Researcher: Which surface of the target does the nanobody cover?

Modeller: It covers a patch of beta strands and adjoining loops, with aromatic, aliphatic and polar side chains, on an alpha-glucosidase C-terminal domain-containing protein from Membranihabitans marinus. All structures and binding effects here are computed, not measured.

Researcher: I number each chain sequentially, without an antibody scheme.

The target is: MQSGSVEVLHVNPDKNLFFFRRFAEEDPGEILVLLNFSNSEQAFEFELARAGRYHAVLTDEDWDLEEGSYSSTIPGSTARVLKRIGE

The starting nanobody is: EVQLQESGGGLVQAGGSLRLSCAASGSTLSNADLGWYRQAPGKQREVVAVIINYRFIRYVDSVKGRFTISRDNAKNTVYLQMNSLKPEDTAVYYCNVDLNGDGYDEEWGKGTLVTVSS

This is the structural model for those sequences.
């Protein structure tokens, strides 16, 4: 994909949430971007289609994630960026 | 390799305005997802405004109606116009492009300090 492709994972205008992923054919992985533009913590759900090892770039942690539905919370005014770095 | 330089911060009285700039060199920003972030002393860095897919613009609720993100592709520069500033807007402001997969996504500049006095 030229310059990365975007797939919207979740949009909730009432909670002011915007989740998407970016991927490019030259990249071995993808980037998940979770954005909470509200001023308060919000609960969310989304579907992760690609299992793998993800690096949380803003907290410098690695997570092993499975495919499937995820439910969690995200603090207000928070961006979380997960870079897929392997299987 | 992209290099980002924030500027335009300073001391301003409440109710005032500032325009922040983020100039990029080494690559074009025209297709990048762009964001402004801020970090106040003792707080976590928070998202302020983004331009996603060169056209979807979002603002955190605390700045809606007061701040405007924009870009000038000819100058390879992103701006944050900040109006009606409040003391709670005091923070170091950062520009970042790590919302896309182009390889620029973990680089932060030193930021530009905005101090709003009452």
């Amino acid at each position: 994909m030229q310059s990365g492709s975007v797939e919207v994972l979740h949009v909730n205008p009432d909670k002011n949430l915007f989740f998407f992923r970016r991927f490019a054919e030259e990249d071995p992985g993808e980037i998940l971007v979770l954005l909470n533009f509200s001023n308060s913590e919000q609960a969310f759900e989304f579907e992760l289609a690609r299992a793998g090892r993800y690096h949380a770039v803003l907290t410098d942690e690695d997570w092993d994630l499975e495919e499937g539905s995820y439910s969690s919370t995200i603090p207000g005014s928070t961006a979380r960026v997960l870079k897929r770095i392997g299987e | 390799e992209v290099q980002l330089q924030e500027s335009g911060g300073g001391l301003v009285q409440a109710g005032g305005s500032l325009r922040l700039s983020c100039a990029a060199s080494g690559s074009t920003l025209s297709n990048a997802d762009l964001g402004w972030y801020r970090q106040a002393p003792g707080k976590q860095r928070e998202v302020v405004a983004v331009i996603i897919n060169y056209r979807f613009i979002r603002y955190v609720d605390s700045v809606k109606g007061r701040f405007t993100i924009s870009r000038d592709n000819a100058k390879n520069t992103v701006y944050l116009q900040m109006n009606s500033l409040k003391p709670e807007d005091t923070a170091v402001y950062y520009c970042n492009v790590d919302l896309n997969g182009d390889g620029y996504d973990e680089e932060w500049g030193k930021g530009t300090l905005v101090t709003v006095s009452s």

What happens with D33W in CDR1 plus Y59W in CDR2?

Modeller: The starting design has no reliable pose, so binder Asp33 and Tyr59 have no assignable partners. Predicted affinity stays about level. The mutant cannot be placed either, so the added aromatic bulk has no evident use, and the parent sequence stays.

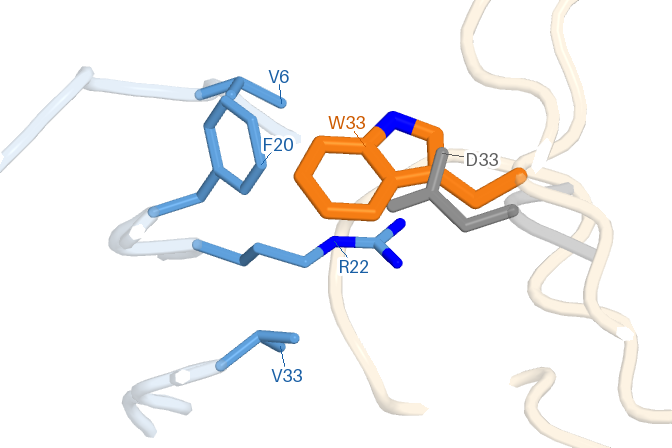
D33W near target Val6, Phe20, Arg22 and Val33, with the old side chain gray, the new one orange and target residues blue. Each close-up shows one of several predicted models, with close polar atoms joined by dashes; the discussion ignores those that don't recur across predictions.

Researcher: What about D33Q with R58S, in CDR2?

Modeller: Binder Asp33 and Arg58 likewise lack known partners. This mutant comes out behind in the prediction. Both charges give way to neutral polar groups, but with the pose still uncertain, I cannot say which replacement is responsible.

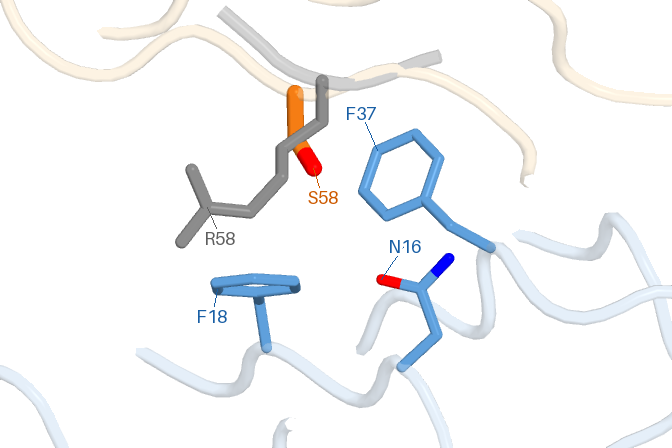
R58S near target Asn16, Phe18 and Phe37.

Researcher: And L29F in CDR1?

Modeller: Binder Leu29 has no established contacts. The modelled interface is essentially unchanged. The larger ring brings no dependable pose, and is not kept.

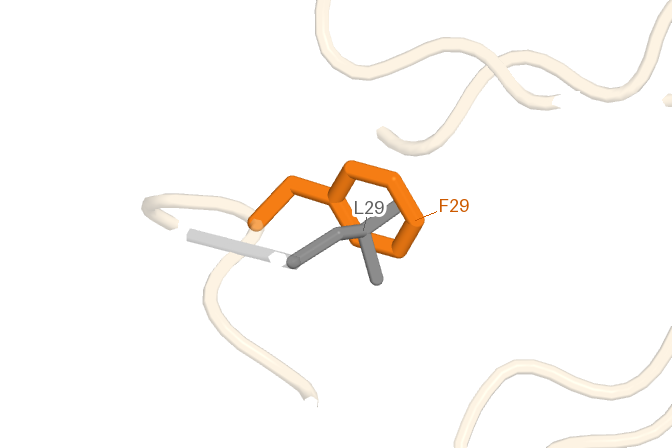
L29F, with no target residue close enough to draw.

Researcher: How does I52L in CDR2 fare?

Modeller: Binder Ile52 cannot be located against the target in the parent sequence. Predicted affinity falls. Leucine only moves a branch in the side chain, and without a trustworthy pose, contacts cannot explain the decline.

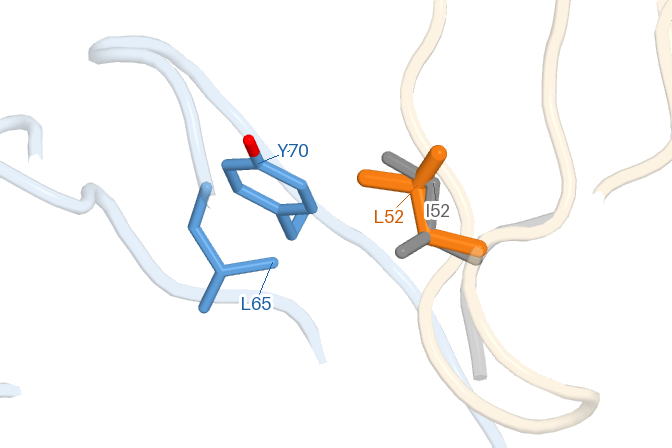
I52L near target Leu65 and Tyr70, with the old binder laid onto the new pose.

Researcher: Suppose we combine R58G with L99A in CDR3.

Modeller: Neither binder Arg58 nor Leu99 has a defined partner. Together the replacements are predicted to boost binding, and this mutant becomes the parent sequence. A credible pose emerges, with Gly58 grazing target Phe37 and Ala99 making no lasting contact. Removing the long arginine may let CDR2 approach that ring, though the credit cannot be divided between the replacements.

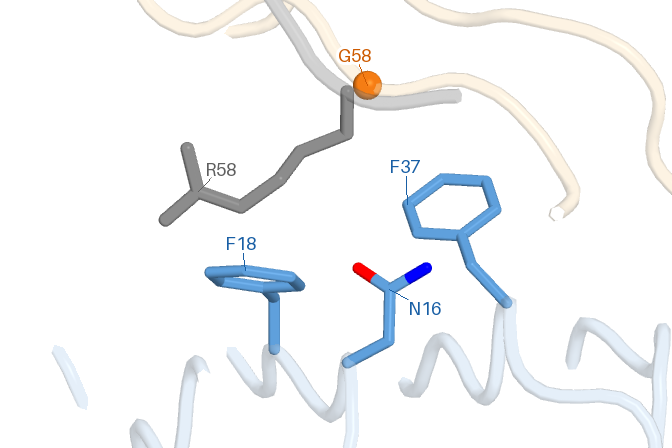
R58G beside target Asn16, Phe18 and Phe37.

Researcher: What does D98S do in CDR3?

Modeller: Binder Asp98 only brushes target Ile31. The prediction is about even, so the parent sequence stands. Ser98 holds no persistent contact and the pose shifts, separating binder Asn53 from target Arg22 and binder Phe56 from target Phe20. Those losses leave the even result unexplained.

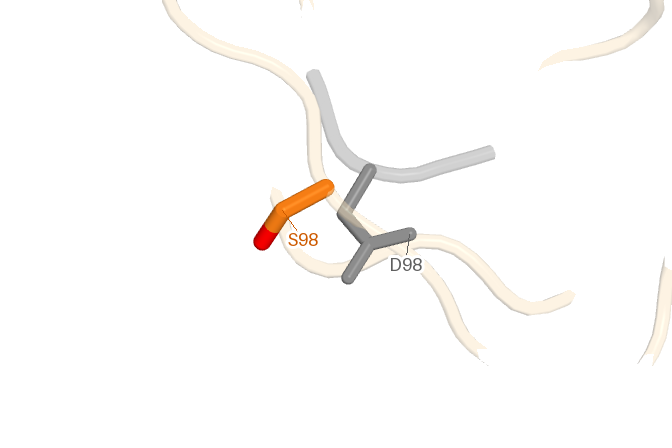
D98S, with the old binder laid onto the new pose and no target residue close enough to draw.

Researcher: And G101S in the same loop?

Modeller: Binder Gly101 lies at the edge of contact with target Arg22 and Phe23. Predicted affinity hardly moves, and we keep glycine. Ser101 finds no regular partner, suggesting that those faint contacts contribute little.

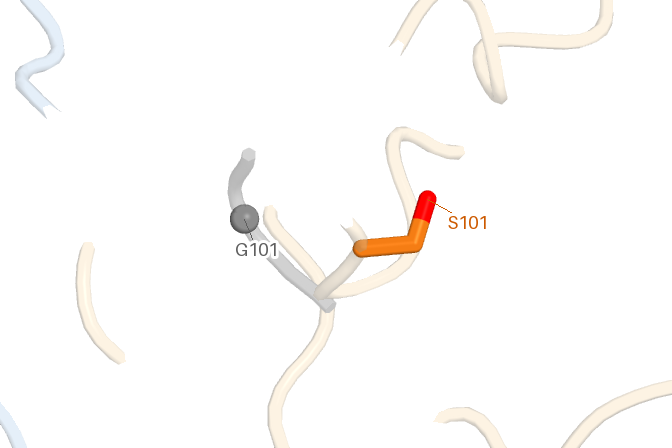
G101S, with the old binder laid onto the new pose and no target residue within drawing range.

Researcher: What if that position takes a charge, with G101E?

Modeller: We start from the same glycine, skimming target Arg22 and Phe23. The mutant comes out level in the prediction and is not adopted. Glu101 rests against target Ser3, while target Lys83 gains a salt bridge with binder Asp98 and a backbone hydrogen bond involving binder Tyr104. Perhaps the cost of taking polar groups out of water offsets these additions.

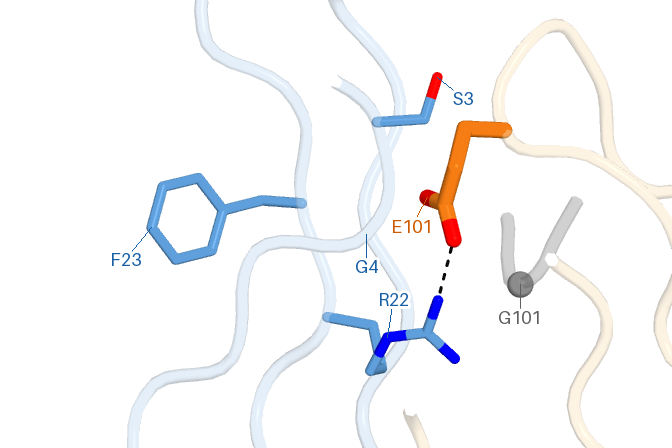
G101E near target Ser3, Gly4, Arg22 and Phe23, with the old binder laid onto the new pose.

Researcher: What follows from F56I in CDR2?

Modeller: Binder Phe56 nestles against target Phe18, Phe20 and Phe37. The modelled interface deteriorates sharply, so phenylalanine stays. With Ile56 there is no longer a reliable pose. Isoleucine is also hydrophobic, but its shorter, branched shape probably cannot match a flat ring's reach across this aromatic cluster.

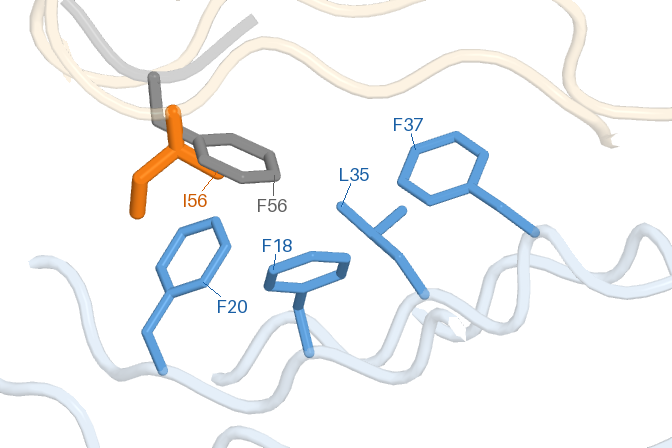
F56I among target Phe18, Phe20, Leu35 and Phe37.

Researcher: And F56I together with D102N in CDR3?

Modeller: Binder Phe56 sits in that cluster, while Asp102 lightly contacts target Ala24, Gly29, Glu30 and Ile31. Predicted affinity falls steeply, and the pose again becomes uncertain. F56I does this alone, so we learn only that asparagine fails to rescue it.

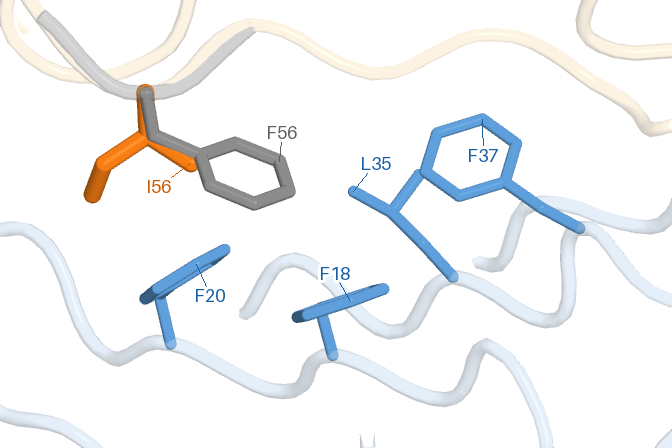
F56I among target Phe18, Phe20, Leu35 and Phe37, with the mutant laid onto the earlier design's pose.

Researcher: How about D102M alone?

Modeller: Binder Asp102 has only those glancing contacts, including the like-charged target Glu30. This replacement is predicted to boost binding greatly and enters the parent sequence. Met102 settles against target Gly4, Arg22 and Phe23. Binder Tyr37, in the framework, now meets target Ala79, and binder Tyr104 leans on target Asp27 and hydrogen-bonds to it. Methionine likely helps by removing a negative charge from an acidic loop's vicinity and supplying a flexible, nonpolar chain for packing.

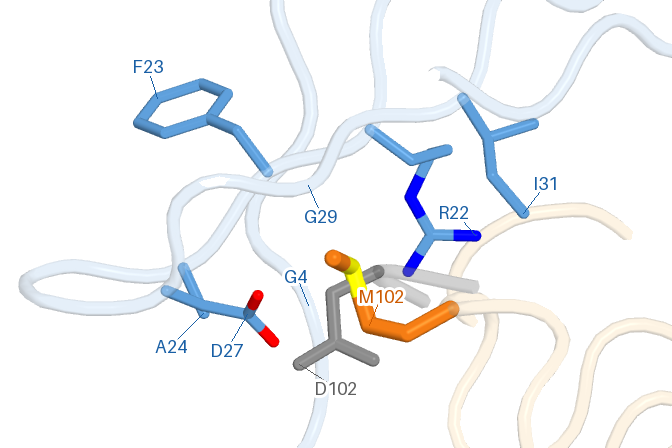
D102M with target Gly4, Arg22, Phe23, Asp27 and neighbouring residues.

Researcher: What does adding a methyl group with G58A do?

Modeller: Binder Gly58 just reaches target Phe37. The mutant comes out far behind in the prediction, so glycine remains. Ala58 presses against Phe37, but binder Phe56 loses its contact with that ring. Even a methyl may crowd out the more valuable aromatic contact, or the loop may need a backbone shape that favors glycine.

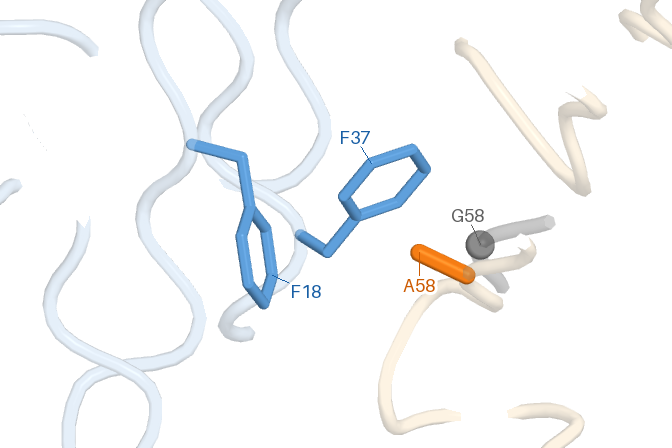
G58A beside target Phe18 and Phe37.

Researcher: And the pair F56I and G58V?

Modeller: Binder Phe56 lies against target Phe18, Phe20 and Phe37, with Gly58 at the margin of Phe37. The modelled interface deteriorates severely. No convincing pose survives, so a bigger side chain at 58 does not compensate for the smaller one at 56. Valine's own effect is not isolated.

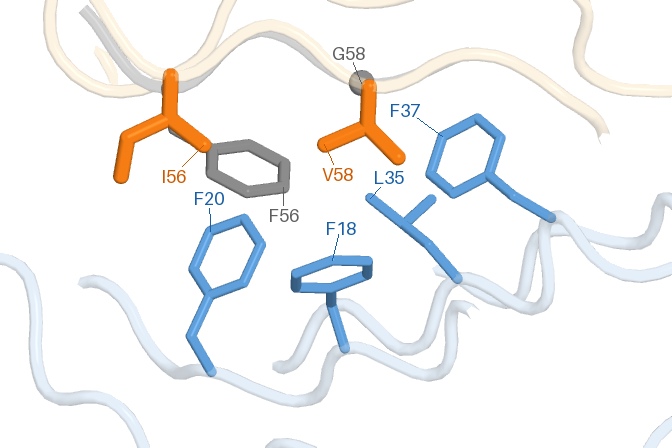
F56I and G58V near target Phe18, Phe20, Leu35 and Phe37.

Researcher: Back in CDR3, what about G103S with D105E?

Modeller: Binder Gly103 makes a backbone hydrogen bond to target Lys83, while Asp105 has no consistent partner. The pair is predicted to diminish binding and is dropped. Ser103 lacks that bond and merely grazes target Ile31, while Glu105 reaches target Val57. Binder Ser62 gains a backbone hydrogen bond with target Asn39, and binder Tyr104 meets target Ile31. However, binder Asn31, Tyr37 and Val47 part from target Ser3, Ala79 and Phe37, respectively. The losses apparently outweigh the gains, though either replacement could be the cause.

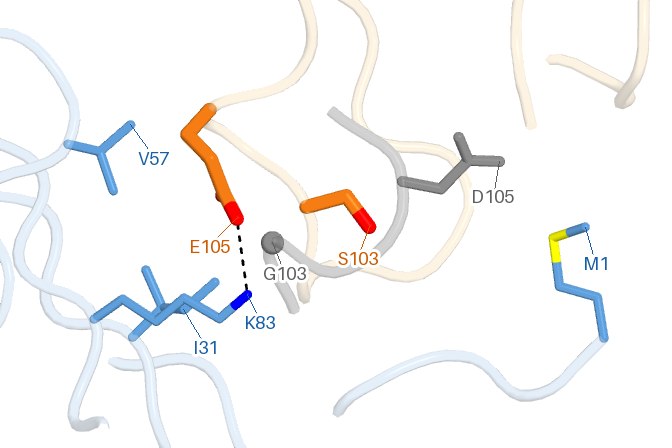
G103S and D105E near target Met1, Ile31, Val57 and Lys83.

Researcher: What happens with E106F, also in CDR3?

Modeller: Binder Glu106 makes marginal contact with target Val57. Predicted affinity rises, and the parent sequence takes this replacement. Phe106 lies across target Val57 and Leu58, a nonpolar patch that plausibly suits a ring better than a carboxylate. CDR2 also adjusts around target Val6: binder Asn53 lets go, Ile52 and Arg55 move into contact, and Arg55 hydrogen-bonds to its backbone.

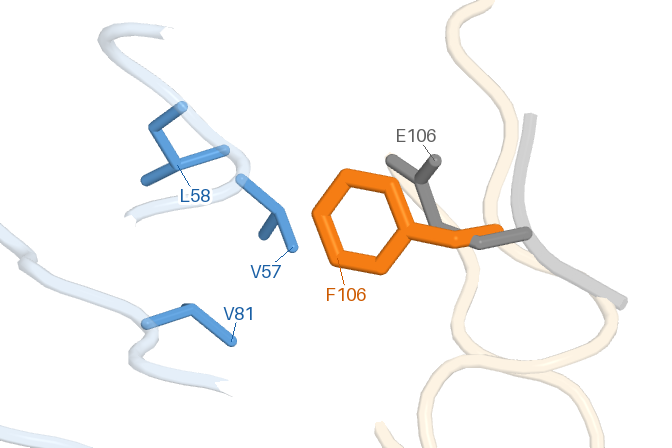
E106F beside target Val57, Leu58 and Val81.

Researcher: And V50P with F56W in CDR2?

Modeller: Binder Val50 rests on target Leu35, and Phe56 spans target Phe18, Phe20, Leu35 and Phe37. This mutant comes out behind in the prediction and is set aside. Pro50 contacts target Phe37, while Trp56 leaves the cluster for target Val6. At Val6, binder Asn53 returns, Ile52 loses contact and Arg55 loses its hydrogen bond. Binder Val47 also leaves target Phe37, although binder Ser62 gains a backbone hydrogen bond with target Asn39. Tryptophan may be too large, or proline may distort the backbone; the pairing cannot distinguish these.

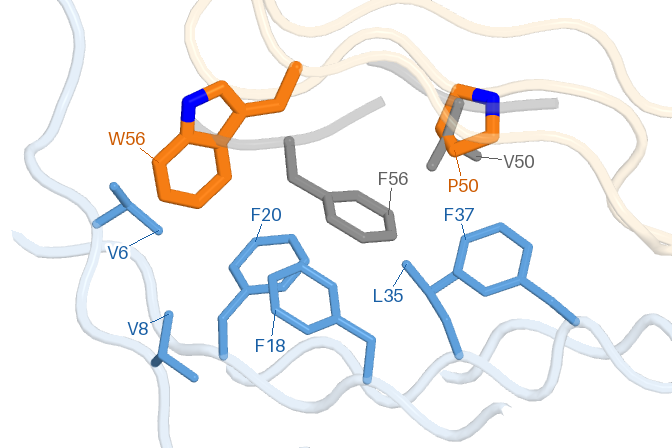
F56W and V50P near target Val6, Phe18, Phe20, Leu35 and Phe37.

Researcher: Which design is best overall?

Modeller: The one carrying R58G, L99A, D102M and E106F. It comes out far ahead of the start in the prediction, with a confidently modelled interface.

Its sequence is: EVQLQESGGGLVQAGGSLRLSCAASGSTLSNADLGWYRQAPGKQREVVAVIINYRFIGYVDSVKGRFTISRDNAKNTVYLQMNSLKPEDTAVYYCNVDANGMGYDFEWGKGTLVTVSS

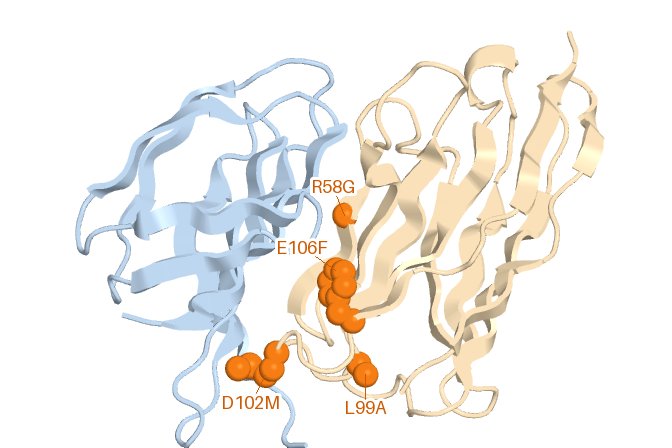
The final complex, with the target pale blue, the binder pale orange and side chains that differ from the start as orange spheres.

Researcher: So what does this target want from a binder?

Modeller: The predictions favor nonpolar packing in several places. Binder position 56 suits phenylalanine against target Phe18, Phe20, Leu35 and Phe37, flanked by Val50 and Ile52, with glycine at 58 apparently leaving room. Position 102 suits a flexible, nonpolar chain beside target Arg22 and Phe23, and 106 suits a ring over target Val57 and Leu58.

The framework contributes too: binder Tyr37 and Trp108 cover target Leu58, while binder Val47 and Asp61 make backbone hydrogen bonds with target Ser77 and Phe37, respectively. Other polar links join binder Asp33 to target Arg22 through a salt bridge, and binder Arg55, Asn100 and Tyr104 to target Val6, Gly4 and Asp27 through hydrogen bonds, though their individual worth is untested.

The predictions argue against losing the ring at binder position 56, adding even a methyl at 58, or keeping acidic side chains at 102 and 106. Serine at 98, and serine or glutamate at 101, offer no modelled advantage. Above all, they favor new contacts that leave the aromatic cluster's packing intact.